# Mutating a nanobody against the phosphate import protein PstB

The target is the phosphate import ATP-binding protein PstB from the Streptococcus dysgalactiae group.

Target sequence: MEILTLSHYQLEVGGNLLLSINQLHLHQGDKVFLIGDNGSGKTSFLQTLIGERRSYQGQLSLHSDVAYLPQLQAAQNQSGGEKVMASLKVLFQKNASLLILDEPSSHLDKANQKWLIHQLKRYRGTLLVVSHDRYLMNQIAQQIWAIEKQDIKVYQGNYDAYRQVKELEMQKQLLKRLTISVR

Starting nanobody, numbered sequentially along the chain: QVQLVESGGGLVQAGGSLTLSCVASGRTSSIYRMGWFRQAPGKEREFVAAINLRDGKTNYADSVKGRFTISRDDAKNTVYLQMNSLKPEETAVYYCAAYQHEYDEGVLFRKAYWGQGTQVTVSS

A model of the two together, with the target as the first chain:
Amino acid sequence: MEILTLSHYQLEVGGNLLLSINQLHLHQGDKVFLIGDNGSGKTSFLQTLIGERRSYQGQLSLHSDVAYLPQLQAAQNQSGGEKVMASLKVLFQKNASLLILDEPSSHLDKANQKWLIHQLKRYRGTLLVVSHDRYLMNQIAQQIWAIEKQDIKVYQGNYDAYRQVKELEMQKQLLKRLTISVR
Amino acid sequence: QVQLVESGGGLVQAGGSLTLSCVASGRTSSIYRMGWFRQAPGKEREFVAAINLRDGKTNYADSVKGRFTISRDDAKNTVYLQMNSLKPEETAVYYCAAYQHEYDEGVLFRKAYWGQGTQVTVSS
Repeated sequence: MEILTLSHYQLEVGGNLLLSINQLHLHQGDKVFLIGDNGSGKTSFLQTLIGERRSYQGQLSLHSDVAYLPQLQAAQNQSGGEKVMASLKVLFQKNASLLILDEPSSHLDKANQKWLIHQLKRYRGTLLVVSHDRYLMNQIAQQIWAIEKQDIKVYQGNYDAYRQVKELEMQKQLLKRLTISVR
Repeated sequence: QVQLVESGGGLVQAGGSLTLSCVASGRTSSIYRMGWFRQAPGKEREFVAAINLRDGKTNYADSVKGRFTISRDDAKNTVYLQMNSLKPEETAVYYCAAYQHEYDEGVLFRKAYWGQGTQVTVSS
């Protein structure tokens, strides 16, 4: 069952077009990690999904209860990890049908990261996570959504599988360029 | 706590029109989006239309675009669905939905509330 649908979706932030997505779907039970360069629109994209940001064009439908963990603003002391842990405990206790997590492991020590992985493995709903944590992605992700050229390209599997596909694509592009150059 | 009451359903001939209403009551000030879903017998509930109550932006399922119009009356906490050129396959129970934000321990929860539904029957 599709719970999120985007059609001809365009995201602008500060007058800059960050995303232009013709079609994208999230299905019930999907475990998705969203990756992309800093400034590519990851957080703004999540904010449009949950209704916190209105600056988009096109169609966006979301049919689920959501628990959204926003990105923690710069934690300048040890309380940052404690705040994230308190948020995560409440989040899992409520057991929403869709979890949207923005950088959930960035302030956690190793013990709490293991706890988070255990909770995510037990979670049966739909998951959409922004993270750069390769270990977390390899433990949890079933799809990688990669921001490329202002679009979201969908890759099946975890981060290691995504990297293998990207390495093959880069080898194909290099070989193609060498072929064109010899002509 | 939010309660939703739909009205305006009924029997209509193919090609005809109906207007559905949904009145929200209770703790309505934090509702940011309202919409309509429908469920035909033996099928899953499907999205029809929605409106963002902060900026008026609307969304429609492809199957109804150009024929259905969602609108609102903020003074009455009511949204309307104008359905034109109705087809027999649009026979269903139509449900109103409302979405609001709640914050707890730095987590934003998006909660959905549903009405009891109103039957729309389109005869051929």

All structures and binding outcomes here come from computation rather than measurement.

## Round 1: K57L

Put simply, K57L is predicted to leave binding much as before. The binder's CDR2 residue Lys57 rests against target Tyr56 and hydrogen-bonds to its backbone. Leucine loses both contacts, but a new salt bridge between binder Asp55 and target Arg54 may compensate. Lys57 stays.

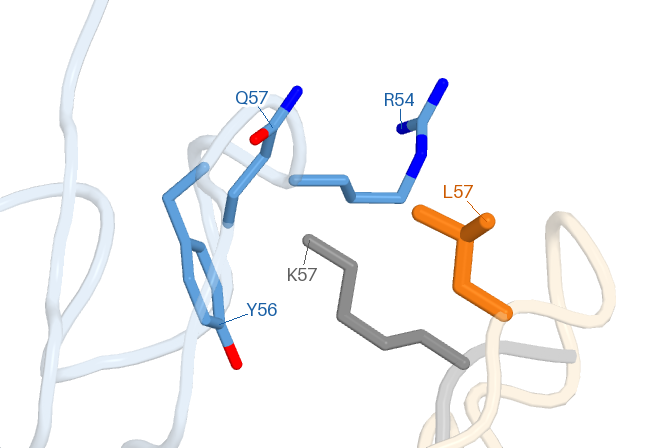
K57L near target Arg54, Tyr56 and Gln57, with the old side chain gray, the new one orange and target residues blue. Each close-up shows one of several predicted models, with close polar atoms joined by dashes; only those that persist from model to model count as bonds in the text.

## Round 2: T58V

Variant T58V is classed as preserving predicted affinity. Thr58 in CDR2 only grazes target Gln59, and the similarly sized valine makes no lasting contact, so little seems to depend on this hydroxyl. The mutation is not kept.

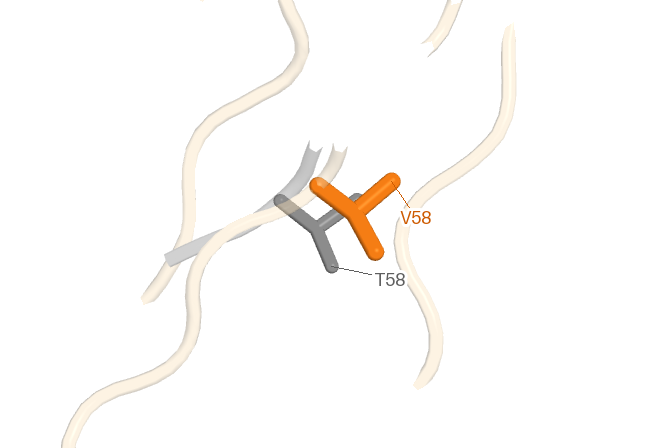
T58V, with no target residue close enough to be drawn.

## Round 3: L108T and R110L

Modeled together, L108T and R110L appear to enhance binding. Both CDR3 positions keep their backbone hydrogen bonds, 108 with target Tyr68 and 110 with target Val66, pairing with an exposed strand.

Thr108 gives up leucine's contact with target Ile50 but hydrogen-bonds to target Glu52, which binder His101 releases. Leu110 loses arginine's bonds to the backbone of target Leu62 and Ser64 while still lying against Val66. A hydroxyl plausibly suits the acidic neighbor and a hydrocarbon the valine, though neither mutation can be credited alone. Both enter the working design.

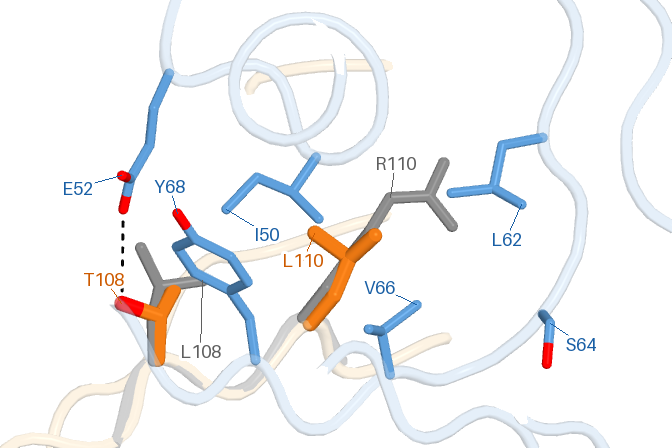
L108T and R110L among target Ile50, Glu52, Leu62, Ser64, Val66 and Tyr68.

## Round 4: N52K and Y99F

The predicted effect of N52K with Y99F, judged against the working design, is a reduction in binding. In CDR2, Asn52 has no stable target contact, whereas lysine hydrogen-bonds to target Tyr56. In CDR3, phenylalanine loses Tyr99's faint contact with target Leu62, His63 and Ser64. These small changes do not explain the decline, and the pair is dropped.

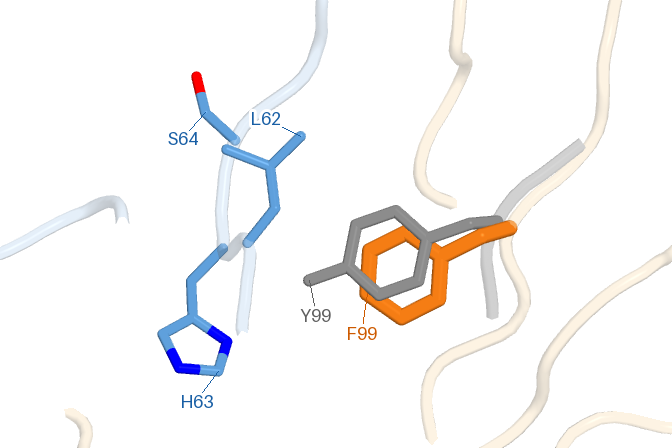
Y99F beside target Leu62, His63 and Ser64.

## Round 5: L110F

The L110F variant is expected to lose affinity. The ring keeps the contacts with target Val66 and also reaches target Ile50. However, binder His101 and Thr108 lose their hydrogen bonds to target Ile50 and Glu52, and binder Tyr32 leaves target Gly51. The added bulk probably displaces its neighbors, so Leu110 stays.

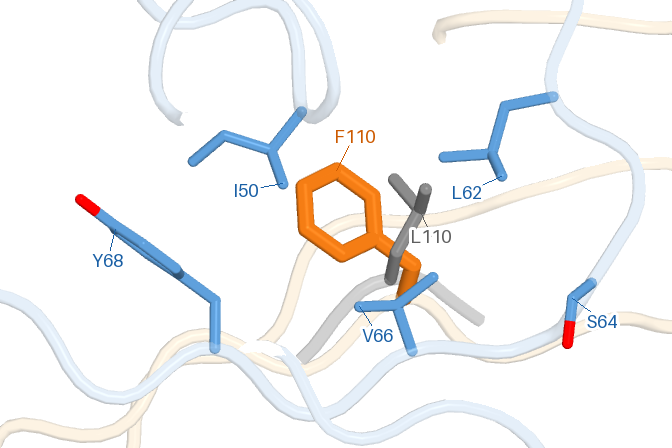
L110F among target Ile50, Leu62, Ser64, Val66 and Tyr68.

## Round 6: R54A and E105G

Computed for R54A with E105G: essentially unaltered binding. Alanine at CDR2 position 54 still touches the target's own Arg54. In CDR3, glycine loses Glu105's contacts with target Ala86 and Val90 but keeps the hydrogen bond to target Ser87, which uses the binder's backbone. Neither mutation is kept.

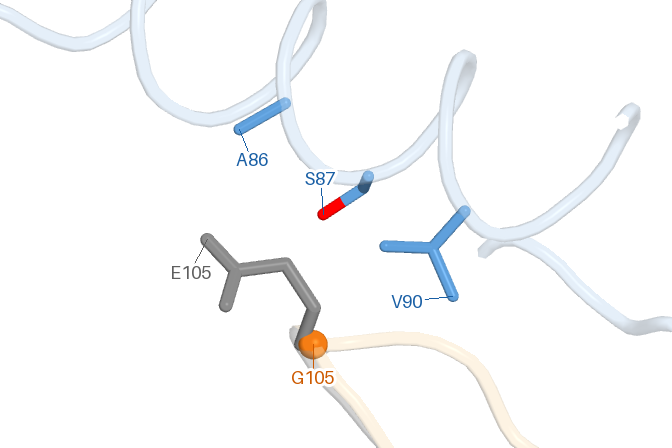
E105G next to target Ala86, Ser87 and Val90.

## Round 7: R54A

R54A alone should, by prediction, leave the binder holding about as tightly. Binder Arg54 lies against target Arg54, which alanine now hardly reaches. Removing a positive charge near another could help, but any relief may be offset by the lost contact. The working design is unchanged.

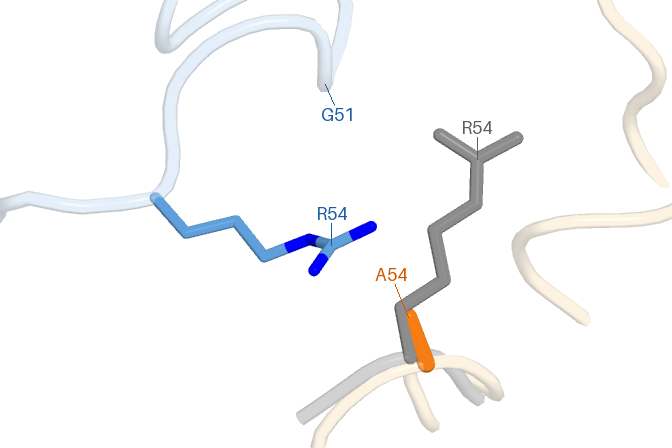
R54A near target Gly51 and Arg54.

## Round 8: Y99F

Variant Y99F is predicted to preserve affinity. Like tyrosine, phenylalanine only skims target Leu62 and Ser64, so the hydroxyl seems dispensable. This suggests that the decline in round 4 involves Lys52, alone or in combination. Tyr99 stays.

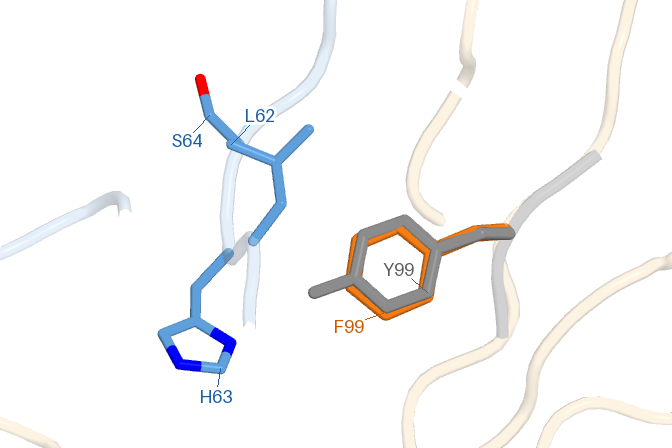
Y99F alongside target Leu62, His63 and Ser64.

## Round 9: K57R

In the model, K57R appears to strengthen binding. Arginine keeps lysine's contact with target Tyr56 and its hydrogen bonds to the backbone of target Arg54 and Tyr56, then adds another bond to Tyr56. Its flat guanidinium group offers more donors, which likely suits this loop better than lysine or leucine does. Binder Tyr99 also settles against target Ser64. Arg57 joins the working design.

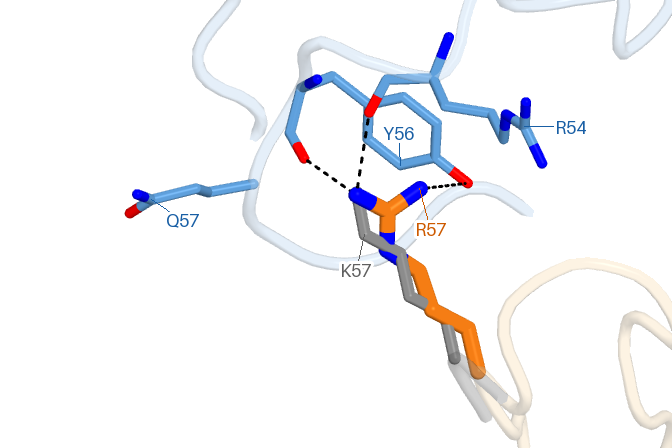
K57R facing target Arg54, Tyr56 and Gln57.

## Round 10: R57K and F109L

Against the working design, R57K with F109L reduces predicted binding. Of arginine's contacts, Lys57 retains only the bond to the backbone of target Tyr56. In CDR3, Phe109 covers target Ala67, Val90, Leu91 and Lys94, while leucine reaches only Ala67 and Lys94. Reversing the previous gain could be enough to explain the loss, so Leu109 is not necessarily responsible. Both are discarded.

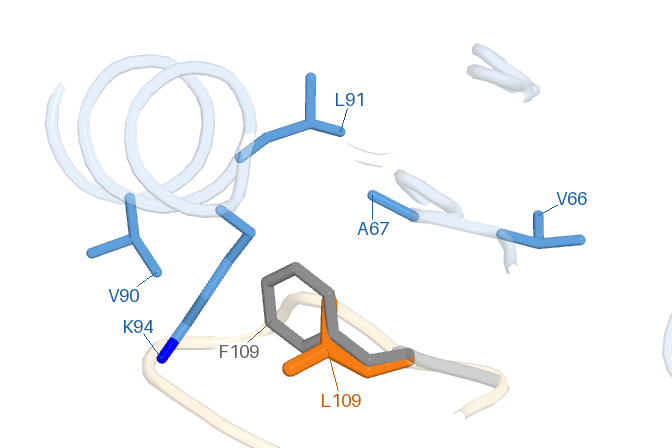
F109L among target Val66, Ala67, Val90, Leu91 and Lys94.

## Round 11: F109N and L110M

The F109N and L110M variant is expected to bind more weakly. Met110 reproduces leucine's contacts with target Ile50 and Val66, but Asn109 touches only target Lys94. A small polar amide on this largely hydrophobic patch is the likelier cause, although the pairing prevents certainty. Binder Asp104 gains a salt bridge to Lys94 without rescuing the variant, which is dropped.

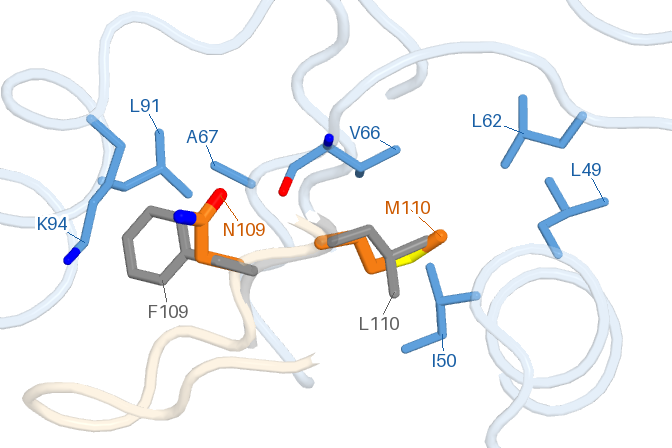
F109N and L110M near target Ile50, Val66, Ala67, Leu91 and Lys94.

## Round 12: E105G

Computed for E105G alone: binding about the same. Glycine again gives up target Ala86 and Val90 while its backbone holds target Ser87. The glutamate side chain therefore seems to add little against this helix, though it stays in the working design.

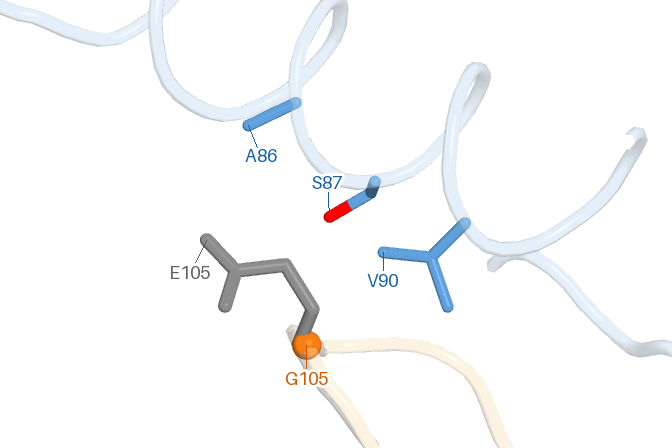
E105G beside target Ala86, Ser87 and Val90.

## Round 13: L110A

In short, L110A makes no clear difference to predicted binding. Alanine loses target Ile50 but still touches target Val66 and pairs with its backbone. Given the phenylalanine result, this position seems to tolerate a smaller side chain more readily than a bulkier one. Leu110 is retained.

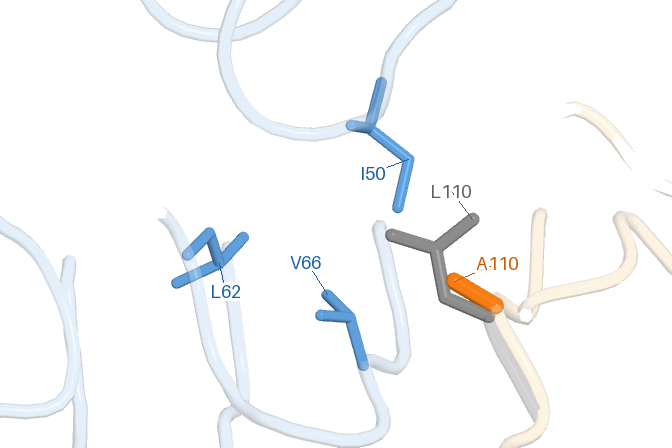
L110A near target Ile50, Leu62 and Val66.

## Round 14: Y32V and N52K

The combination of Y32V and N52K is predicted to enhance affinity. In CDR1, valine gives up Tyr32's contact with target Gly51. Lys52, replacing an asparagine with no lasting contact, hydrogen-bonds to the backbone of target Leu60, rather than to Tyr56 as in round 4. Removing the ring may let lysine reach this strand, but Arg57 is also new since then, so the cause is uncertain. Both mutations are carried forward.

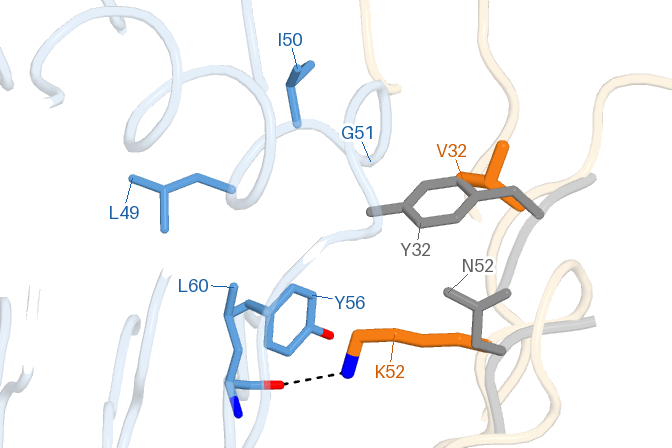
Y32V and N52K near target Leu49, Ile50, Gly51, Tyr56 and Leu60.

## Round 15: Y99R

When Y99R is modeled, it appears to impair binding severely. Arginine trades tyrosine's contact with target Ser64 for a hydrogen bond to the backbone of target Leu62, and the whole binder shifts. Binder Asp55, Asn59 and Glu105 lose contacts with target Arg54, Gln59 and Ala86, respectively. A long, charged side chain apparently fits poorly where either aromatic ring is accepted. Tyr99 stays.

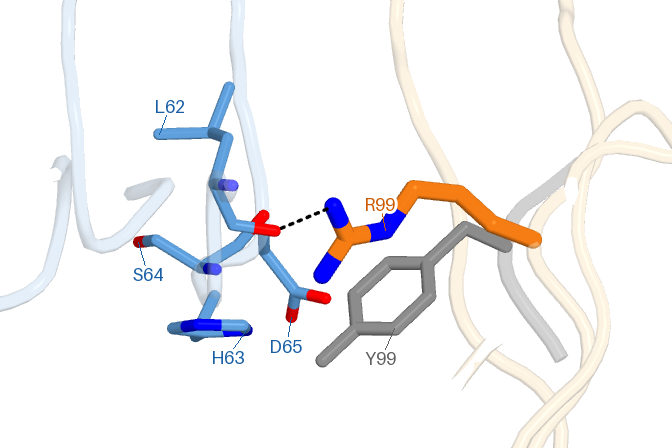
Y99R beside target Leu62, His63, Ser64 and Asp65.

## Round 16: H101L and F109L

The predicted effect of H101L with F109L is neutral. Leucine at CDR3 position 101 cannot make histidine's hydrogen bond to the backbone of target Ile50, and Leu109 loses target Val90. Meanwhile, binder Val107 takes up Val90 and binder Asp104 forms a salt bridge with target Lys94, perhaps compensating. Neither mutation is kept.

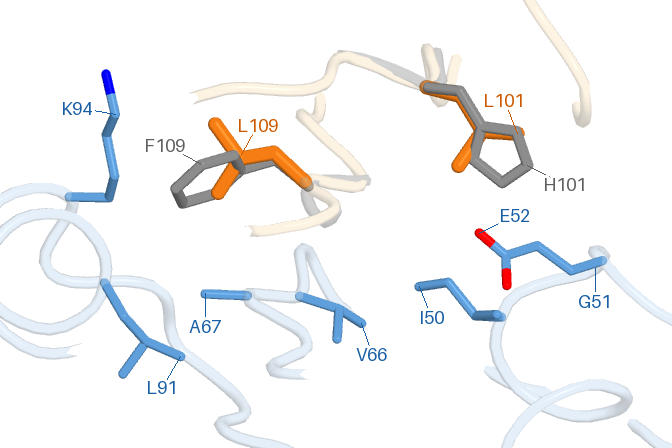
H101L and F109L near target Ile50, Gly51, Ala67, Leu91 and Lys94.

## What this target wants from a binder

The best design comes from round 14 and carries Y32V, N52K, K57R, L108T and R110L. Its predicted binding is far better than that of the starting nanobody, and its interface is modeled with confidence.

Final sequence: QVQLVESGGGLVQAGGSLTLSCVASGRTSSIVRMGWFRQAPGKEREFVAAIKLRDGRTNYADSVKGRFTISRDDAKNTVYLQMNSLKPEETAVYYCAAYQHEYDEGVTFLKAYWGQGTQVTVSS

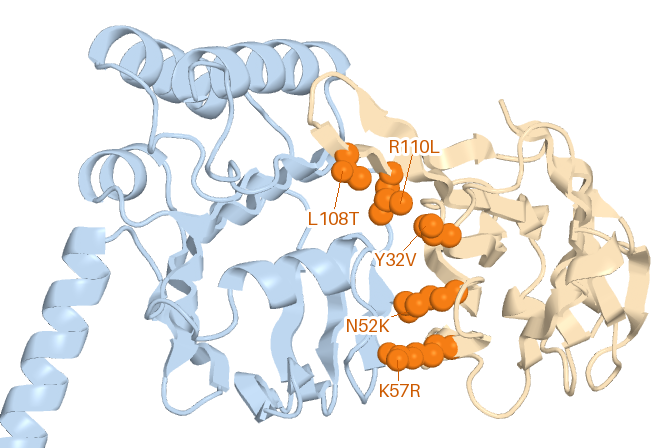
The final complex, with the target pale blue, the binder pale orange and the side chains that differ from the start as orange spheres.

The predictions favor a CDR3 whose backbone pairs with target Val66 and Tyr68 through positions 110 and 108, and bonds to target Ser87 through position 105. The preferred side chains are threonine at 108, beside target Glu52, and a modest aliphatic group at 110. Position 109 appears to need a hydrophobic residue facing target Ala67 and the helix bearing Val90 and Lys94, with phenylalanine the safest choice. Position 99 does best with an aromatic ring.

In CDR2, the predictions favor hydrogen-bond donors that reach the target's backbone: Arg57 at the Tyr56 loop and, together with Val32, Lys52 at Leu60. Framework Phe37 and Phe47 flank target His63 but remain untested, while binder positions 54, 58 and 105 tolerate the substitutions tried.

The changes to avoid are arginine at 99, phenylalanine at 110 and probably a small polar residue at 109. Each gains a contact somewhere in the interface, yet each variant is predicted to bind more weakly, so a new contact must be weighed against those it displaces.